# Design review: a minibinder against N-terminal acetyltransferase NatA

Target sequence: MNIRNARPEDLMNMQHCNLLCLPENYQMKYYFSHGLSWPQLSYVAEDENGKIVGYVLAKMEEGPHNVRHGHITSLAVKRSHRRLGLAQKLVDQACGAMIENFNAKYVSLHVRKSNRAALRLYSNTLNFQISKVEPKYYTDGEDAYTMKRDLTQMADEVRVLQKKARKDMPNE

Starting binder sequence: HSKITIERKDGILTELKEITDNYIIIIKSEPIPLGDGKVNYRLILHVVAKNGKEFDFDLDVKPEQLERGFEYLLARGRYMAKKL

Predicted complex (target, then binder):
Amino acid sequence: MNIRNARPEDLMNMQHCNLLCLPENYQMKYYFSHGLSWPQLSYVAEDENGKIVGYVLAKMEEGPHNVRHGHITSLAVKRSHRRLGLAQKLVDQACGAMIENFNAKYVSLHVRKSNRAALRLYSNTLNFQISKVEPKYYTDGEDAYTMKRDLTQMADEVRVLQKKARKDMPNE
Amino acid sequence: HSKITIERKDGILTELKEITDNYIIIIKSEPIPLGDGKVNYRLILHVVAKNGKEFDFDLDVKPEQLERGFEYLLARGRYMAKKL
Repeated sequence: MNIRNARPEDLMNMQHCNLLCLPENYQMKYYFSHGLSWPQLSYVAEDENGKIVGYVLAKMEEGPHNVRHGHITSLAVKRSHRRLGLAQKLVDQACGAMIENFNAKYVSLHVRKSNRAALRLYSNTLNFQISKVEPKYYTDGEDAYTMKRDLTQMADEVRVLQKKARKDMPNE
Repeated sequence: HSKITIERKDGILTELKEITDNYIIIIKSEPIPLGDGKVNYRLILHVVAKNGKEFDFDLDVKPEQLERGFEYLLARGRYMAKKL
């Protein structure tokens, strides 16, 4: 099982995985917009045969006071490969990239208010917290929770590692 | 066997063509004036599969996204050539 940054050729298979797993579906131009603007932020999980079994599609958003933060547009793991910690690994890779490339302080996402399994995953495993309720967010009229994960501790760890790596590189 | 050719005008990528025994992929860029001296580009993908079926797709990109846009359309073209 391998987690890696999404390549251009993976986007079509990420869309296929999305169609199999989730009711919220996106056009290829939207996947391309993520890859064109934030090539560093999306990741795939592949099996030993190179088939995509999970993905995270992520971007940066502008928040209040023009503070940029990460956003997870879509996350899926095929049913056959769940309970292997892949969702956590995918999200952690995306969050690391948001910190390293964009200095993100938090990451957000939307989840259906009725989706108890997703709420447990994000809250209990992935360290997201409910930030607010978005009324009638989905096209069928269902509310969403906006959930946020604080990245400041992870960002401090990344900053320390980057500082240590620069001190270990000799000046010519 | 495959052959990729690339054309540029004034350093700006204008065409990529990939010809194999199984398909032809052509990607062209066309400038889109924005009215303030700035330009975006329309990238146009055309695929002809071995069986003669065709696929077309376009994508508008900013100047800094031009080369990555060609990479994305080439990947889509290769994908569609196998599916047609």

All structures and binding outcomes described here were predicted computationally, not measured.

## Candidate 1: p.Leu73Phe

The substitution p.Leu73Phe raised predicted affinity over the starting design. Leu73, in the binder's helix, only grazed target Phe32, whereas Phe73 packed against it. Binder Leu59 also gained a contact with target Lys29. The larger side chain probably covered the target's ring better. This candidate became the baseline.

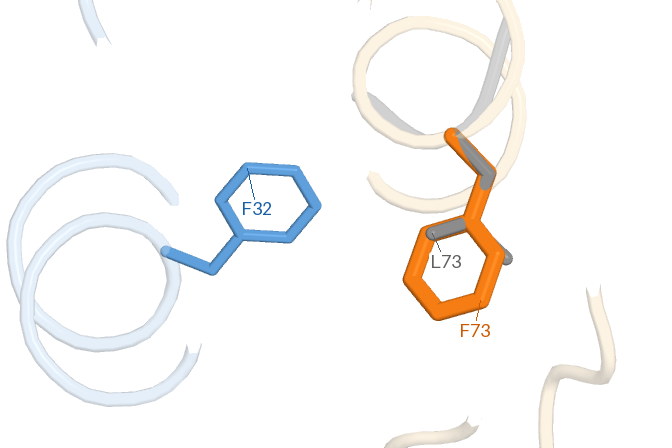
p.Leu73Phe beside target Phe32, with the old side chain gray, the new one orange and the target residue blue. In every panel, a dashed line is a polar contact in that particular model; a bond that most other predictions lack is treated as absent in the text.

## Candidate 2: p.Arg76Tyr

The binder received p.Arg76Tyr, and the predicted outcome was an improvement. Both side chains at this helix position lay against target Met12, Met28 and Phe32, and binder Phe57 now reached Met28 too. An aromatic ring plausibly suited this nonpolar patch better than a charged group. Tyr76 joined Phe73 in the baseline.

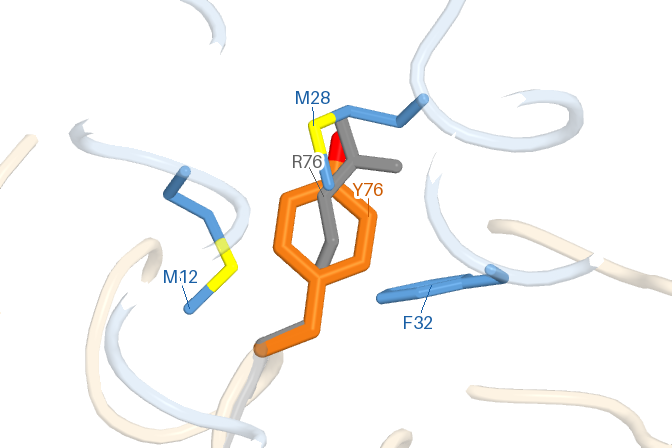
p.Arg76Tyr with target Met12, Met28 and Phe32.

## Candidate 3: p.Tyr76Lys

The prediction for p.Tyr76Lys was a far worse binder. Lysine still touched target Met12, Met28 and Phe32, so reaching them was not enough. The likely cost was trading a broad ring for a narrow, charged chain in hydrophobic surroundings. Tyr76 stayed.

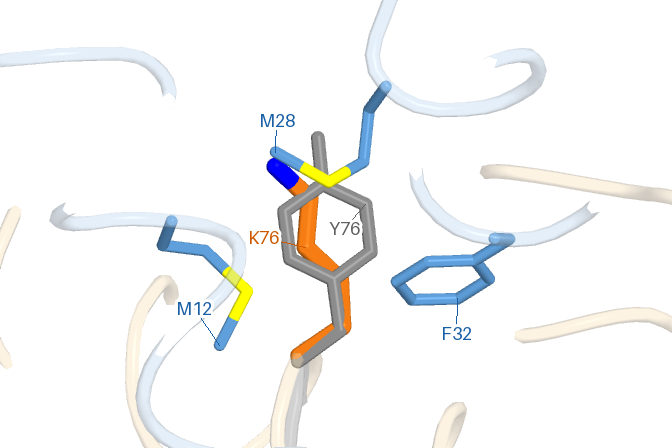
p.Tyr76Lys with target Met12, Met28 and Phe32.

## Candidate 4: p.Asp58Glu

Relative to the baseline, p.Asp58Glu seemed to leave modelled complex formation unaffected. Asp58, on the binder's fifth strand, had formed a salt bridge and a backbone hydrogen bond with target Lys29, which Glu58 hardly contacted. Those interactions may have been worth little, as is common where water competes for polar groups. Asp58 was retained.

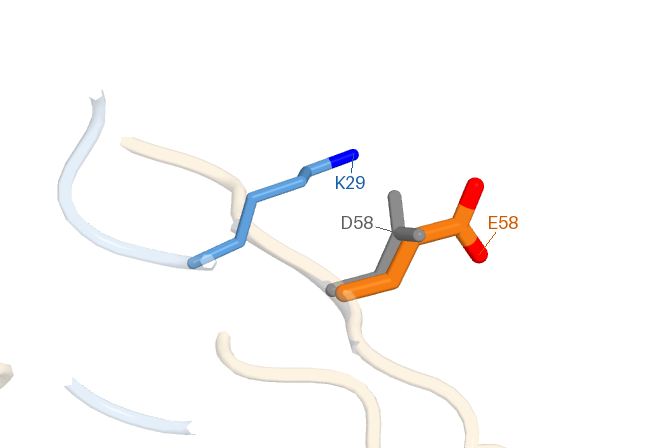
p.Asp58Glu with target Lys29.

## Candidate 5: p.Phe73Met

Introducing p.Phe73Met increased computed affinity. Both residues rested on target Phe32, and binder Phe57 lost its contact with target Met28, so the contacts alone did not explain the gain. Flexible methionine may have fitted against Phe32 more comfortably than branched leucine or rigid phenylalanine. The baseline now carried Met73 and Tyr76.

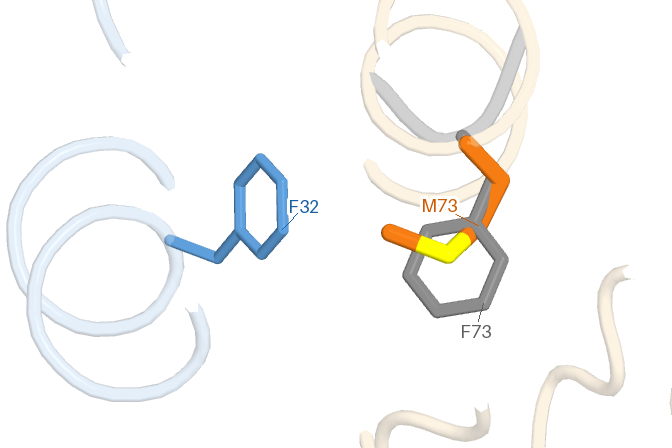
p.Phe73Met with target Phe32.

## Candidate 6: p.Tyr79Phe

With p.Tyr79Phe, the expected outcome was essentially no change in binding. Either ring at this helix position met target Met12, suggesting that the hydroxyl contributed little. The baseline kept Tyr79.

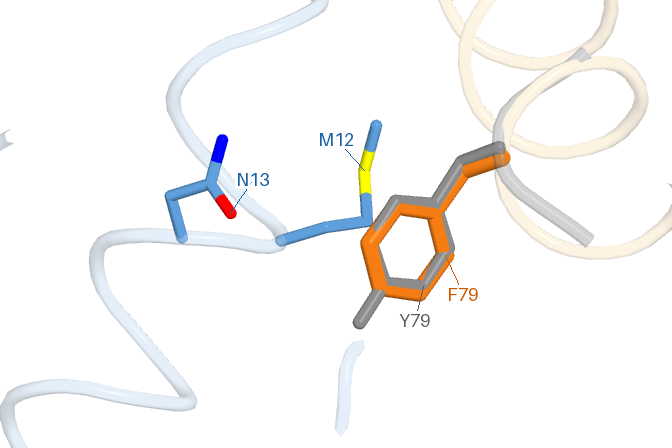
p.Tyr79Phe with target Met12 and Asn13.

## Candidate 7: p.Phe57Ile

Modelling marked p.Phe57Ile as probably a worse binder. Phe57, on the fifth strand, had packed against target Lys29 and Phe32. Isoleucine kept only Lys29, and binder Leu59 lost its own contact with that lysine. The shorter, branched side chain apparently could not stand in for a ring beside Phe32. The substitution was dropped.

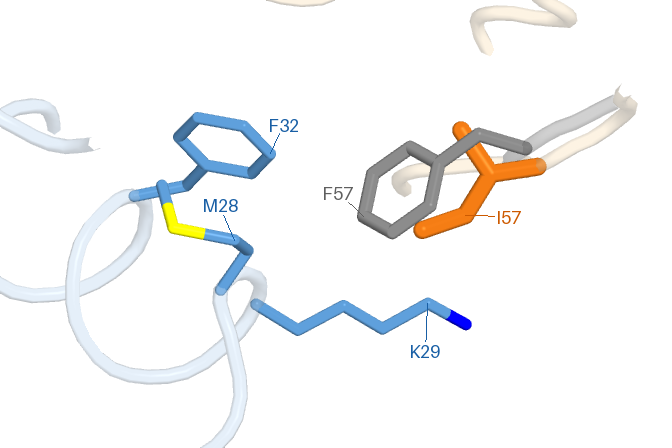
p.Phe57Ile with target Met28, Lys29 and Phe32.

## Candidate 8: p.Met73Tyr

Against the baseline, p.Met73Tyr was predicted to disfavor complex formation. Tyrosine contacted target Phe32 as methionine had, leaving no missing contact to blame. Since phenylalanine had also trailed methionine, the site may have preferred a pliable nonpolar chain to a stiff ring. Met73 remained.

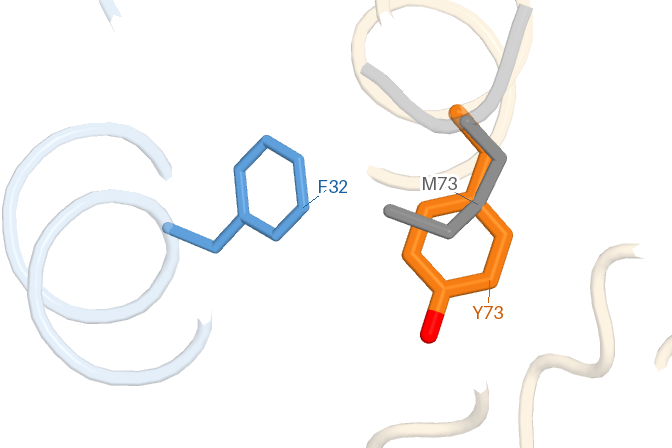
p.Met73Tyr with target Phe32.

## Candidate 9: p.Arg68Glu

The substitution p.Arg68Glu left predicted affinity about where it was. Arg68, in the binder's helix, had leaned on target Leu36 and the loop residue Pro39, while glutamate reached only Leu36. Neither the positive charge nor the proline contact appeared to matter much. Arg68 was kept.

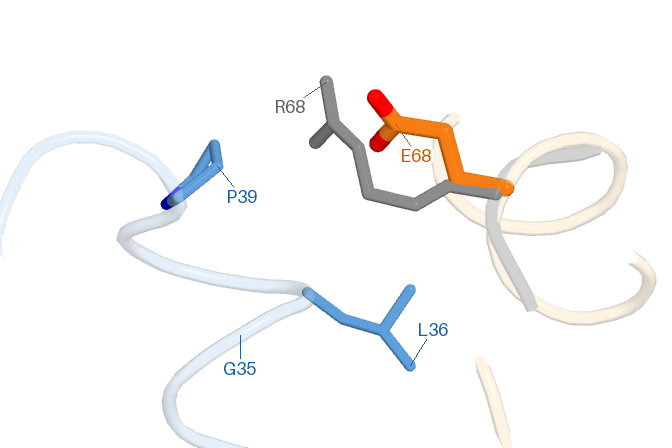
p.Arg68Glu with target Gly35, Leu36 and Pro39.

## Candidate 10: p.Leu59Ile

The fifth strand received p.Leu59Ile, with no appreciable change in computed binding. Leucine had touched target Lys29, Phe32 and Leu36, and isoleucine retained only Phe32. Binder Phe57 meanwhile gained target Met28. Either that compensated, or the lost contacts were minor. The baseline kept Leu59.

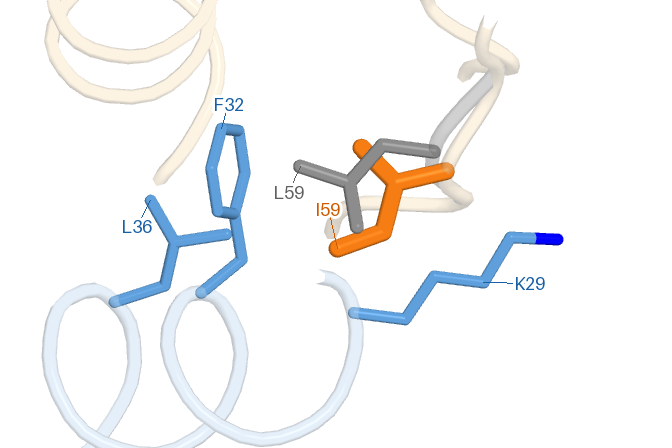
p.Leu59Ile with target Lys29, Phe32 and Leu36.

## Candidate 11: p.Tyr76Val

For p.Tyr76Val, the computed verdict was a much weaker binder. Valine still contacted target Met12, Met28 and Phe32, and binder Phe55 even gained a contact with Met28. Valine presumably covered much less of the patch than tyrosine, suggesting that nonpolar character was insufficient without size and shape. Its low helix propensity may have added to the cost. Tyr76 was retained.

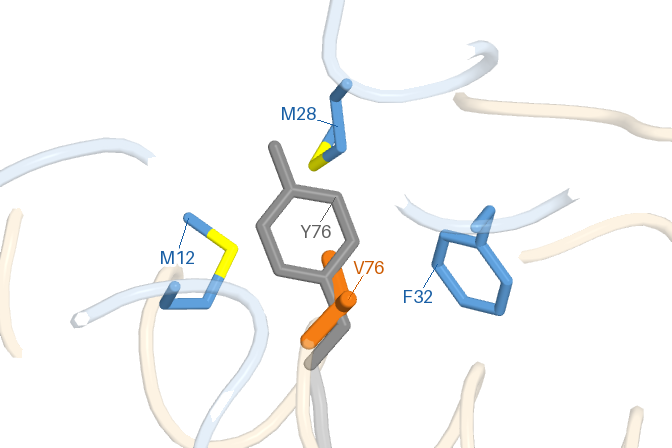
p.Tyr76Val with target Met12, Met28 and Phe32.

## Candidate 12: p.Gln65His

Compared with the baseline, p.Gln65His appeared neutral for predicted complex formation. Gln65, in the binder's helix, had packed against target Leu36 and hydrogen-bonded to target Ser37. Histidine preserved the packing and bonded to the Leu36 backbone instead, plausibly an even exchange. Gln65 stayed.

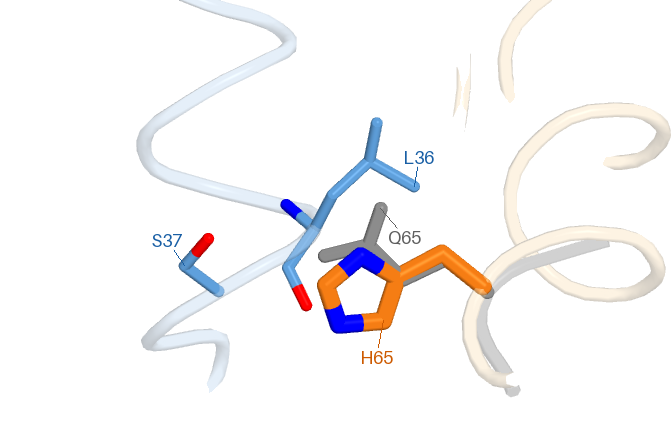
p.Gln65His with target Leu36 and Ser37.

## Candidate 13: p.Phe57Leu

Introducing p.Phe57Leu sharply lowered modelled affinity. Like isoleucine, leucine held on to target Lys29 but lost target Phe32, and binder Leu59 again parted from Lys29. Both results pointed to a need for ring-to-ring packing here, although the contacts did not show why leucine's penalty was larger. Phe57 remained.

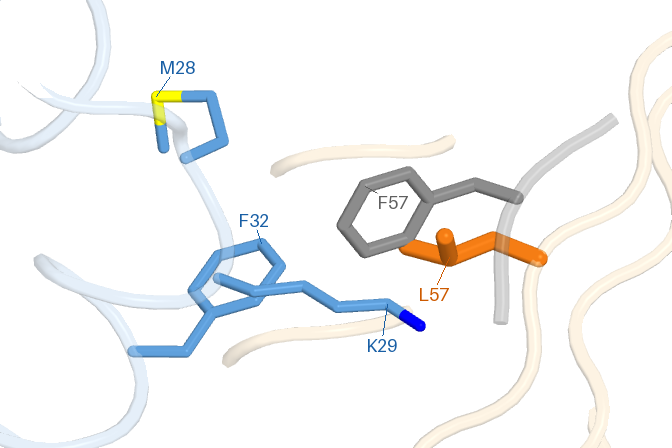
p.Phe57Leu with target Met28, Lys29 and Phe32.

## Candidate 14: p.Leu59Met

After p.Leu59Met, predicted binding was about the same. Methionine kept leucine's contacts with target Lys29 and Phe32 but not Leu36, and binder Asp58 lost its salt bridge to Lys29. As with p.Asp58Glu, that bridge looked dispensable. The substitution was not carried forward.

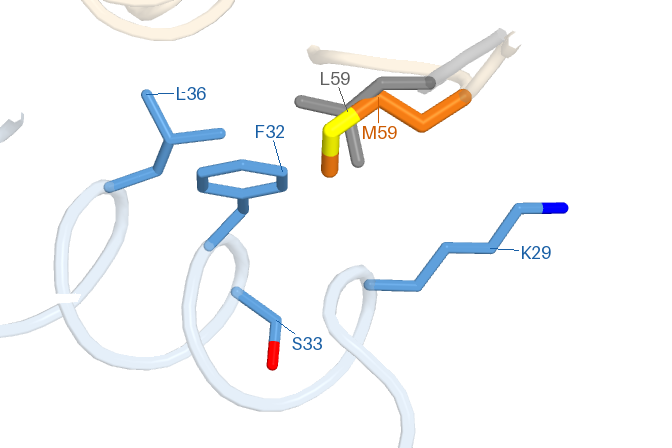
p.Leu59Met with target Lys29, Phe32, Ser33 and Leu36.

## Candidate 15: p.Gly52Asp

Modelling marked p.Gly52Asp as probably a neutral change. Neither residue at this fifth-strand position made lasting contact with the target. Elsewhere, binder Leu59 lost touch with target Lys29, and binder Gln65 lost its hydrogen bond to target Ser37, at no evident cost. The baseline kept Gly52.

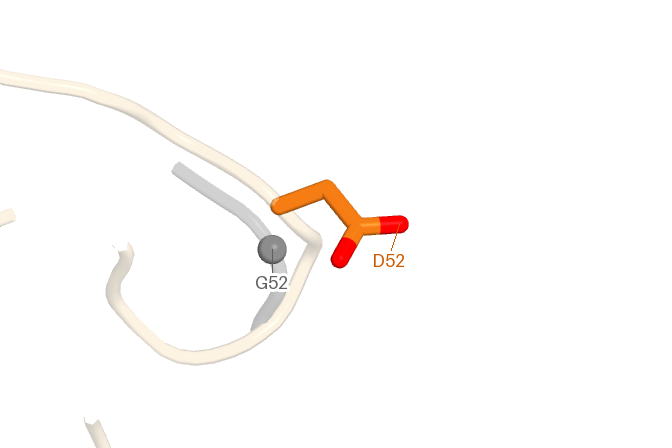
p.Gly52Asp, with no target residue near enough to be drawn.

## Candidate 16: p.Tyr76Lys

Repeated on the baseline that now held Met73, p.Tyr76Lys was predicted to strongly disfavor complex formation. Lysine kept target Met28 and Phe32 but lost Met12, and binder Met73 no longer packed against Phe32. Because candidate 3 had suffered heavily without these losses, replacing the ring with a charged chain was the likelier common cause. Tyr76 stayed.

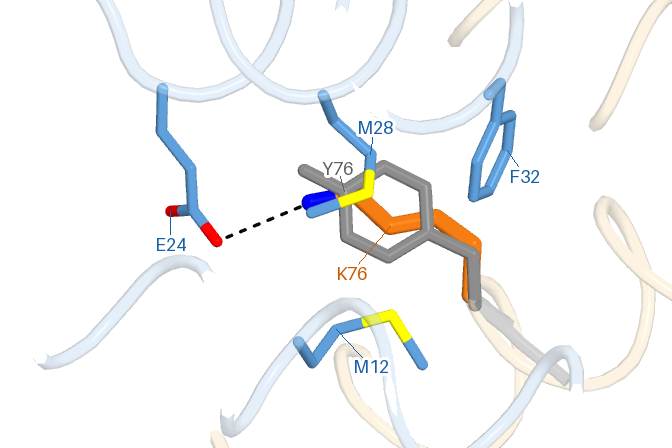
p.Tyr76Lys with target Met12, Glu24, Met28 and Phe32.

## The final design and what the predictions favored

The best design was candidate 5, which differed from the start by p.Leu73Met and p.Arg76Tyr. Its predicted binding was far better than the starting design's, and its interface was modelled with confidence.

Final binder sequence: HSKITIERKDGILTELKEITDNYIIIIKSEPIPLGDGKVNYRLILHVVAKNGKEFDFDLDVKPEQLERGFEYMLAYGRYMAKKL

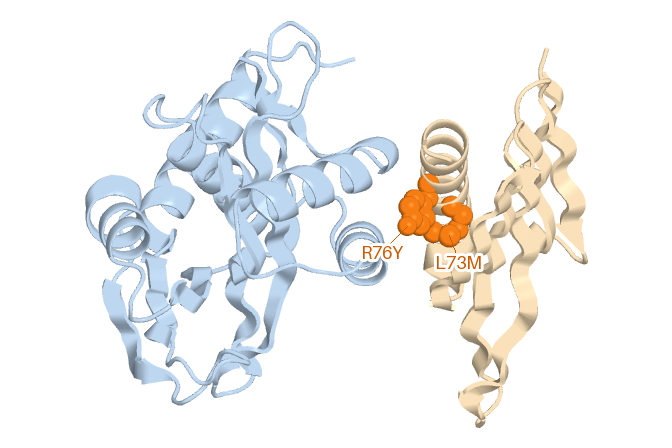
The final complex, with the target pale blue, the binder pale orange and the side chains from p.Leu73Met and p.Arg76Tyr as orange spheres.

The predictions favored close nonpolar packing around target Phe32, extending over Met12 and Met28. Binder position 76 did best with a broad aromatic side chain, tyrosine, across that patch. Position 57 did best with phenylalanine reaching Phe32, and position 73 with flexible methionine against the same ring.

Binder position 59 accepted leucine, isoleucine or methionine, all of which touched Phe32, and position 79 accepted either ring tried. The polar substitutions at binder positions 52, 58, 65 and 68 made little difference. Binder Tyr72 lay across target Pro8, Leu11, Phe32, Gly35 and Leu36 and hydrogen-bonded to the Gly35 backbone, while binder Ala75 sat against target Pro8 and Glu9. Neither was varied, so any case for keeping them rested on the modelled structure alone.

The predictions argued against charged or small side chains at binder position 76, branched aliphatic ones at 57, and leucine or the aromatic rings tried in place of methionine at 73.